# Substitutions in a minibinder against a Ruminococcus DUF3781 protein

The target is a DUF3781 domain-containing protein from Ruminococcus, possibly represented here by a single domain.

Target sequence: MKDNIELLKHIDELHTTDMGELRIARNTGCAPANAVEFCREIITDCDAVITRRGKNFYALCGGIEITVNASSFTIITAHKHRENIDN

Starting binder sequence: VSSADYEPLIERIPDADDRRLLRAVLSSDFSNELLPIEQRSRPEDRPLVERMFDRFDELLEAISRGASSEEILRKAREAMRAKDAYMAAQ

Folding the sequences together gives this model.
Amino acid sequence: MKDNIELLKHIDELHTTDMGELRIARNTGCAPANAVEFCREIITDCDAVITRRGKNFYALCGGIEITVNASSFTIITAHKHRENIDN
Amino acid sequence: VSSADYEPLIERIPDADDRRLLRAVLSSDFSNELLPIEQRSRPEDRPLVERMFDRFDELLEAISRGASSEEILRKAREAMRAKDAYMAAQ
């Protein structure tokens, strides 16, 4: 619970690199121009599970996991993540 | 509790050195080291940087689809080697 508050406080600082936009798009199927907004929508979803592990936040929602550096709020990557179907 | 808990996967691996490698590549330190590399990279190093991230993303994808421990370890070794190749080129 505290981890989602910390990440959400900085949600407007979310960003990635040019290579990161392409990486996120390739991995998730979104358009590269939408990569940051796609990740922001996942992180802000009320069902998102957000944890901090070491230097990163990990946000999981809708079969997508997003890795965010906790100091700069840079999206490192996003990838498809299989969860138990009957959660 | 995060569904991104890798410890059950790591503990299934019988060799201690393999567990140590996989833990290192999956740690937040590894992914966080890639980020400043990407931001600082020279144009001539870009293929090496792309390879580092590609191998890392391929590892994460394989874990998410339930790939075998053998495949996961192979991909973890490839990710570490890609980072080592970048570092050696500096």

All structures and binding effects described here are computed predictions, and none has been measured.

## 1. F53L and D54H

Substituting F53L and D54H in binder helix 4 produces a large predicted loss against the starting design, which remains the incumbent. Originally, Phe53 lies against target Arg23 and Asp54 forms a salt bridge with target Arg26. The variant cannot be placed reliably on the target. Removing the aromatic ring, the negative charge or both may leave these arginines poorly matched.

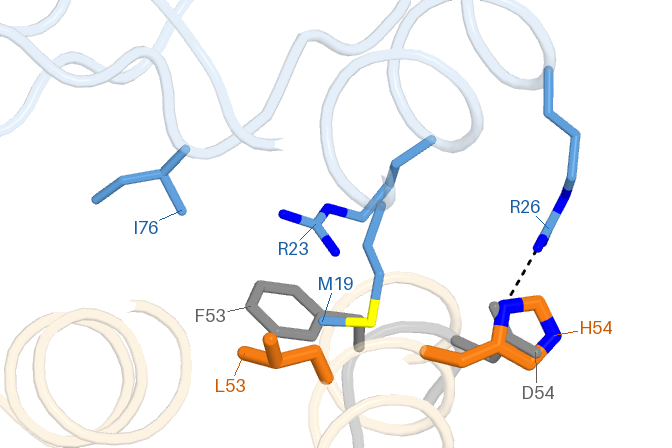
F53L and D54H, with old side chains in gray, new ones in orange, and target Met19, Arg23, Arg26 and Ile76 in blue. Each close-up shows one of several predicted models, with close polar atoms joined by dashes; the text counts only contacts that most of the models share.

## 2. L60P

L60P, in helix 4, gives a predicted gain and is carried forward. Proline rests against target His79, as leucine did. Binder Asp57 adds packing with target Thr77 and His79, and binder Ser64 with target Arg82. Proline usually disturbs a helix, so a local adjustment may bring these neighbors closer to the target.

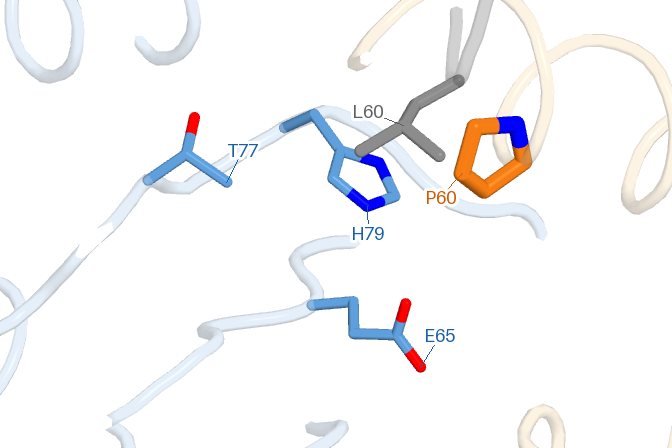
L60P beside target Glu65, Thr77 and His79.

## 3. N32E and E61D

N32E in helix 3 and E61D in helix 4 bring a large predicted loss, and the incumbent stands. Binder Asn32 hydrogen-bonds to target Asn56 and Asn69, whereas glutamate only grazes target Asn69 and Ser71. The shorter Asp61 loses contact with target Lys80, and the binder shifts. An amide both donates and accepts hydrogen bonds, which may suit these asparagines better, although neither substitution is isolated.

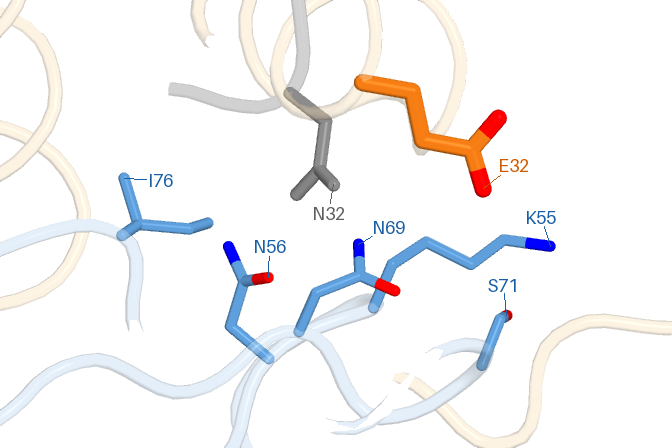
N32E among target Lys55, Asn56, Asn69, Ser71 and Ile76.

## 4. A4I, R46M and E61Q

Combining A4I in the N-terminal loop with R46M and E61Q in helix 4 leads to a large predicted loss, so none is kept. In the incumbent, the Ala4 backbone hydrogen-bonds to target Arg53, Arg46 lies against target Met19, and Glu61 meets target Lys80. The variant has no dependable bound arrangement, leaving the cause unresolved.

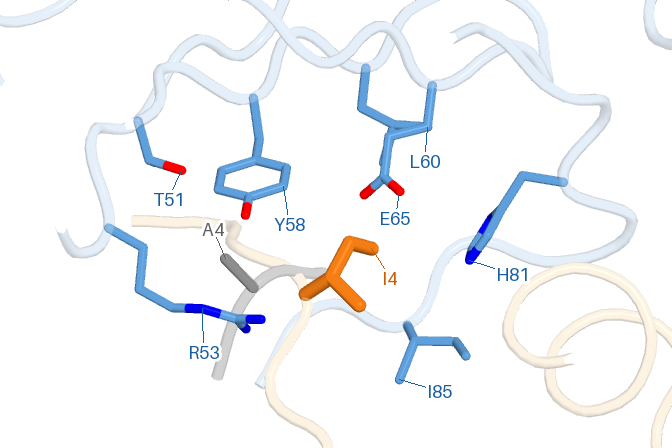
A4I with nearby target residues, including Thr51, Arg53, Tyr58 and Glu65.

## 5. V49I, F56L and D57E

The helix 4 substitutions V49I, F56L and D57E yield a predicted loss and are dropped. Ile49 preserves contact with target Met19, while Leu56 gives up a marginal one with target Thr77. Glu57 retains the hydrogen bonds to target Asn27 and Thr77 and forms salt bridges with target Arg23 and Arg26. However, binder Pro60 and Ser64 lose their packing with target His79, His81 and Arg82, which may outweigh the added charge pairing.

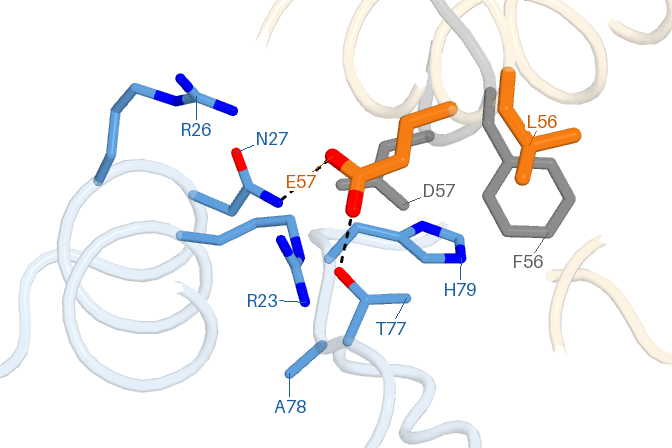
D57E and F56L near target Arg23, Arg26, Asn27, Thr77 and His79.

## 6. S2N and Y6N

With S2N in the N-terminal loop and Y6N in helix 1, the binder shows a predicted gain and becomes the incumbent. Ser2 has no stable target contact, whereas Asn2 brushes target Arg53, Tyr58 and Glu65. Asn6 abandons the tyrosine's contact with target Arg53, and the binder's Val1 backbone gains a hydrogen bond to target Tyr58. Either substitution could be helping the N-terminus settle.

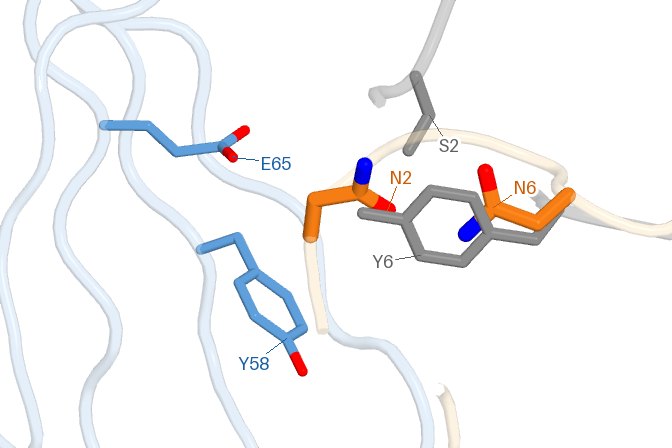
S2N and Y6N near target Tyr58 and Glu65, with the old binder superposed on the new pose.

## 7. I10V

I10V in helix 1 leaves predicted binding essentially unchanged, and the incumbent is retained. Neither side chain contacts the target consistently, which may explain why removing a methyl group matters so little.

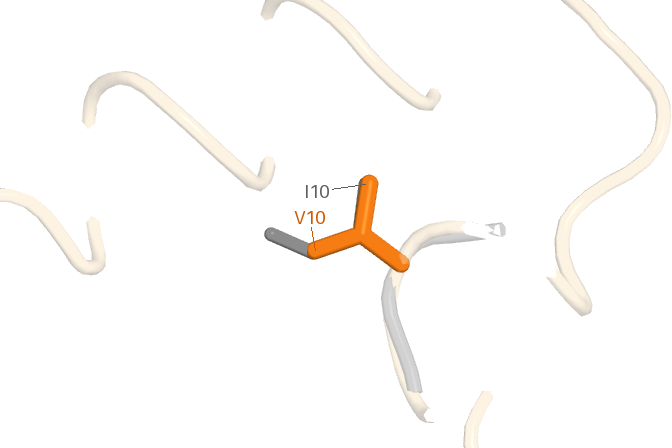
I10V, with no target residue close enough to draw.

## 8. I10V, S41A and F53W

I10V in helix 1, S41A in a loop and F53W in helix 4 together give a predicted gain and enter the incumbent. Val10 stays off the interface, and Ala41 loses serine's faint contact with target Met19. Trp53 keeps the ring contact with target Arg23 and also reaches target Ile76. Binder Glu38 exchanges its salt bridge to target Arg23 for a hydrogen bond to the target's Met19 backbone. Since I10V alone is neutral, the larger ring or the loop change seems the likelier cause.

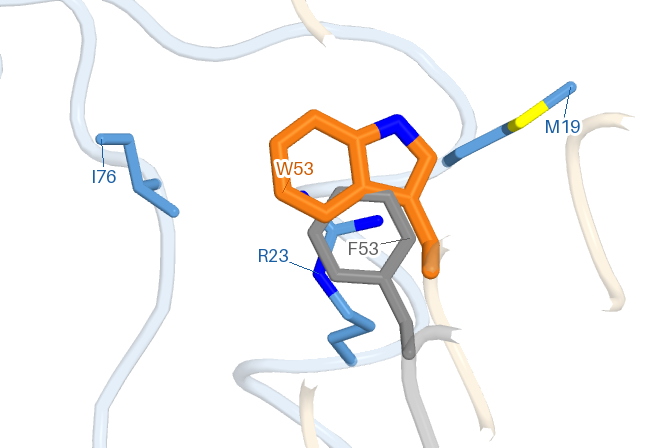
F53W beside target Met19, Arg23 and Ile76.

## 9. N2S and W53F

The reversions N2S in the N-terminal loop and W53F in helix 4 cause a large predicted loss and are not adopted. Ser2 skims the same target residues as Asn2, while Phe53 keeps target Arg23 but loses target Ile76. Binder Ser3, Ser28 and Asp29 also lose packing with target Tyr58, Asn56 and Lys55, respectively. The fit appears to loosen beyond the substituted sites, and either reversion could be responsible.

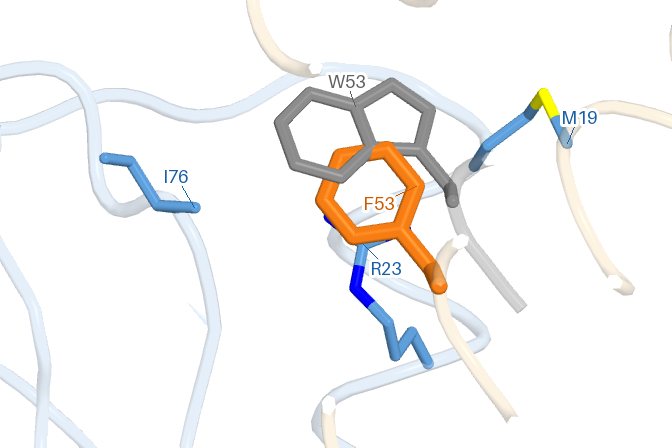
W53F with target Met19, Arg23 and Ile76.

## 10. D29N, R46P and E61I

D29N in helix 3, with R46P and E61I in helix 4, results in a large predicted loss, leaving the incumbent in place. Neutral Asn29 replaces the salt bridge to target Lys55 with a hydrogen bond. Pro46 retains little of arginine's contact with target Met19, although Ile61 engages target His79 more closely than glutamate does. The missing charge pair and helix strain from this proline are both plausible causes.

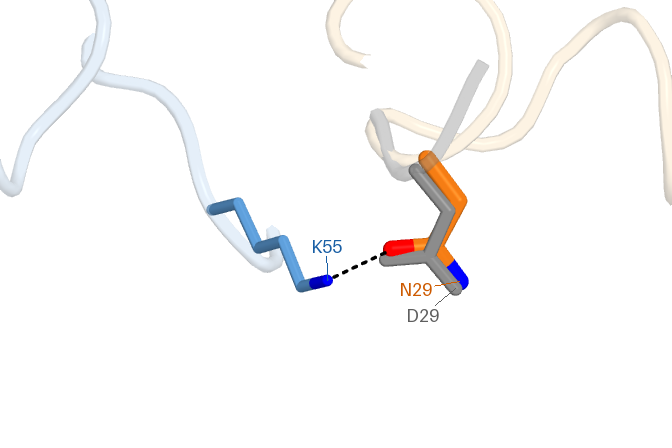
D29N next to target Lys55.

## 11. D5N, D57E and S64A

For D5N in the N-terminal loop with D57E and S64A in helix 4, the prediction is a large loss, and the incumbent holds. Binder residue 5 remains in slight contact with target Arg53. Glu57 still bonds to target Thr77 but lacks aspartate's salt bridge to target Arg26 and hydrogen bonds to target Asn27 and His79. Ala64 has no hydroxyl to bond with the target's Arg82 backbone. As in trial 5, glutamate may be too long for position 57, though it is never tested alone.

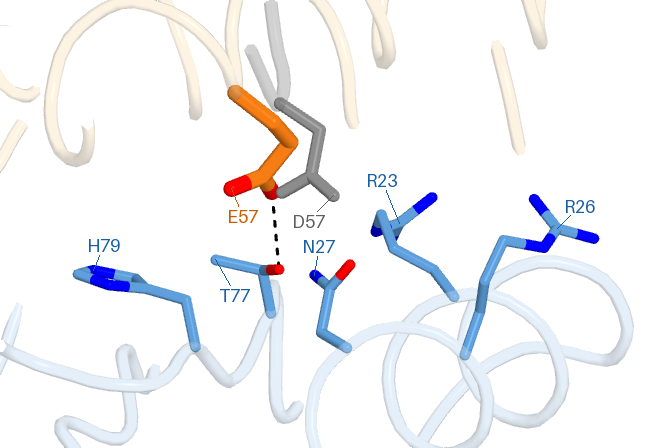
D57E among target Arg23, Arg26, Asn27, Thr77 and His79.

## 12. E38V and R65E

E38V in helix 3 and R65E in helix 4 incur a large predicted loss and are discarded. Val38 still touches target Thr17 and Met19 but cannot reproduce glutamate's hydrogen bonds to them. Glu65 sits more closely against target Arg82 than arginine does, yet binder Asp57 stops hydrogen-bonding to target His79 and binder Leu35 loses target Ile76. These losses may exceed any benefit of the charge reversal.

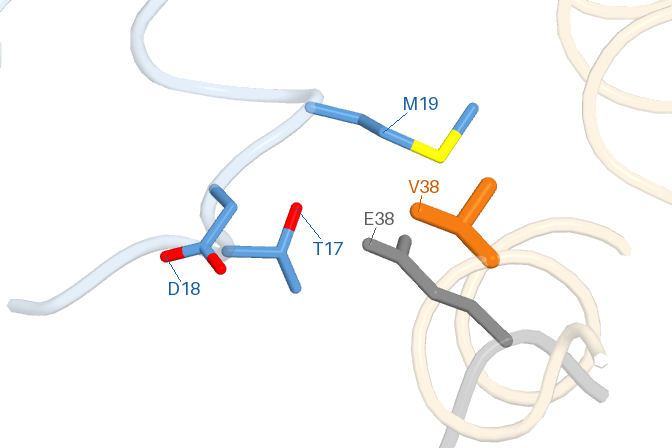
E38V beside target Thr17, Asp18 and Met19.

## 13. P36D and W53F

Pairing P36D in helix 3 with W53F in helix 4 produces a predicted gain, and both are carried forward. Neither Pro36 nor Asp36 has a lasting target contact. Unlike in trial 9, Phe53 reaches both target Arg23 and Ile76. Binder Asn32 regains its hydrogen bond to target Asn56, and Glu38 its salt bridge to target Arg23, but these also return in losing variants. Removing proline may relax helix 3, and tryptophan appears dispensable in this setting.

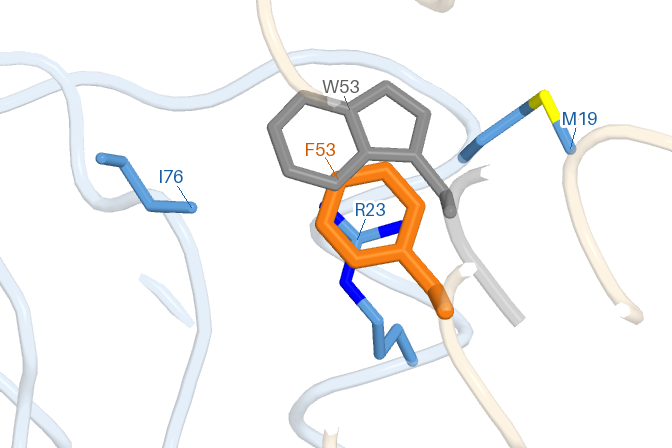
W53F near target Met19, Arg23 and Ile76.

## 14. N2L and R46M

N2L in the N-terminal loop and R46M in helix 4 register a predicted loss, so the incumbent stays. Met46 preserves contact with target Met19. Where Asn2 makes only glancing contacts, Leu2 lies against target Tyr58 and bonds through its backbone to target Glu65. However, binder Val1 loses its backbone hydrogen bond to target Tyr58, and Ser3 and Ala4 lose theirs to target Arg53. The rearranged loop may give up more than it acquires.

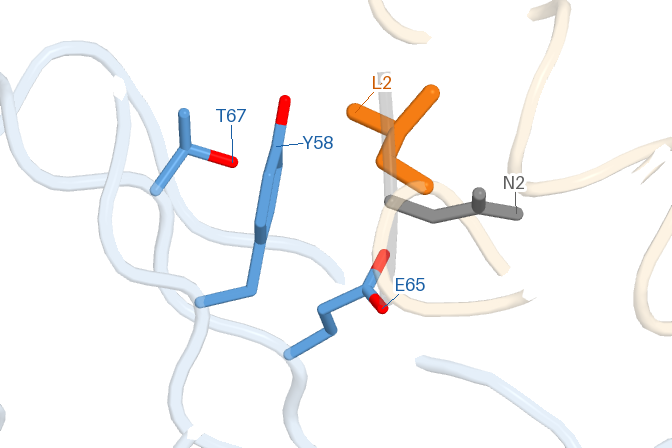
N2L with target Tyr58, Glu65 and Thr67.

## 15. D5E, D29W and N32L

Introducing D5E in the N-terminal loop with D29W and N32L in helix 3 gives a large predicted loss, and none is retained. In the incumbent, Asp5 grazes target Arg53, Asp29 pairs with target Lys55, and Asn32 hydrogen-bonds to target Asn56 and Asn69. The variant's placement is uncertain, but hydrophobic side chains probably match this polar patch poorly.

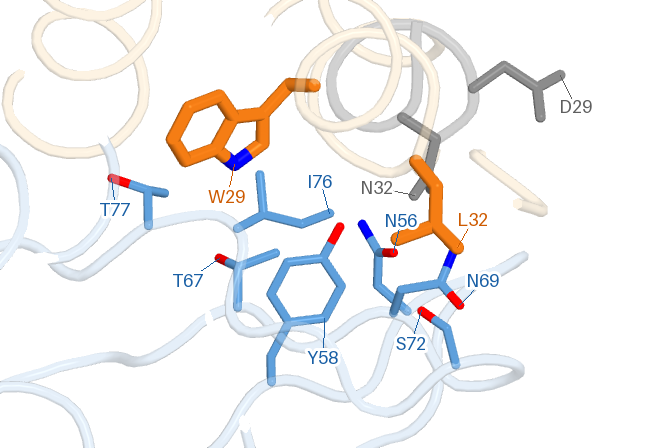
D29W and N32L overlaid on the earlier design's pose, near target Asn56, Tyr58, Asn69 and Ile76.

## 16. S31E

On its own, S31E in helix 3 leads to a predicted loss and is not kept. Ser31 hydrogen-bonds to target Asn56 and nestles against target Ile76. Glutamate keeps that bond but trades Ile76 for target Tyr58, while binder Ser3 loses its hydrogen bonds to target Arg53 and Glu65. The longer, charged side chain may displace the binder's N-terminal loop.

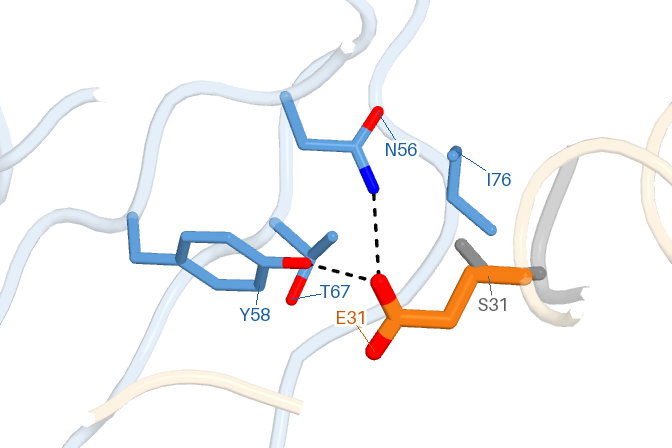
S31E among target Asn56, Tyr58, Thr67 and Ile76.

## 17. E38K and S64L

E38K in helix 3 and S64L in helix 4 bring a large predicted loss, and the incumbent is unchanged. Glu38 bonds to target Thr17 and Arg23, while Ser64 touches target His81 and bonds to the target's Arg82 backbone. No reliable complex emerges for the variant. Lysine may be repelled by target Arg23, and leucine adds bulk while removing a hydrogen-bonding hydroxyl.

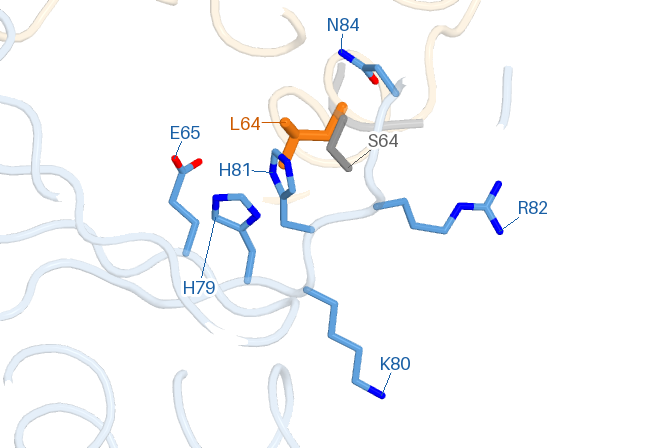
S64L overlaid on the earlier design's pose, near target His79, Lys80, His81 and Arg82.

## Final design and target preferences

The best design comes from trial 13 and carries S2N, Y6N, I10V, P36D, S41A and L60P. It shows a large predicted gain over the start, and its interface is modelled with confidence.

Final binder sequence: VNSADNEPLVERIPDADDRRLLRAVLSSDFSNELLDIEQRARPEDRPLVERMFDRFDELPEAISRGASSEEILRKAREAMRAKDAYMAAQ

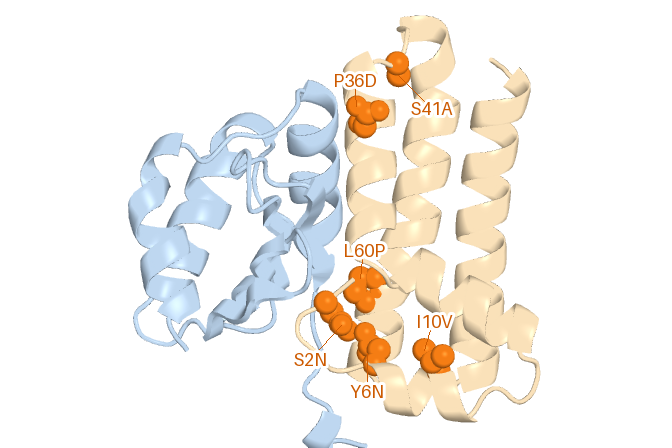
The final complex, with the target in pale blue, the binder in pale orange and side chains that differ from the start as orange spheres.

Most retained substitutions make little direct contact, so they probably help by positioning other residues. The interface rests on binder helices 3 and 4, supported by backbone hydrogen bonds from binder Val1, Ser3 and Ala4 to the target patch of Arg53, Tyr58 and Glu65.

On helix 3, the predictions favor small polar residues at 28 and 31 near target Asn56, an acid at 29 for target Lys55, and an amide at 32 for target Asn56 and Asn69. Hydrophobic Leu35 covers target Thr74 and Ile76, and an acid at 38 suits target Thr17 and Arg23.

On helix 4, they favor an aromatic ring at 53 against target Arg23 and Ile76, an acid at 54 for target Arg26, and the short aspartate at 57 for target Asn27 and Thr77. Proline at 60 suits the site beside target His79, and a small hydroxyl at 64 reaches the target's Arg82 backbone. Binder Arg46 and Val49 cover target Met19.

Among these preferences, only those at 31 and 60 rest on single substitutions; the others are inferred from combined changes or contacts alone. With that limit, the predictions argue against removing the acids at 29, 38 and 54, placing glutamate at 31 or 57, replacing the hydrogen-bonding side chains at 32 and 64, or adding contacts that pull the binder's N-terminal backbone away from target Arg53.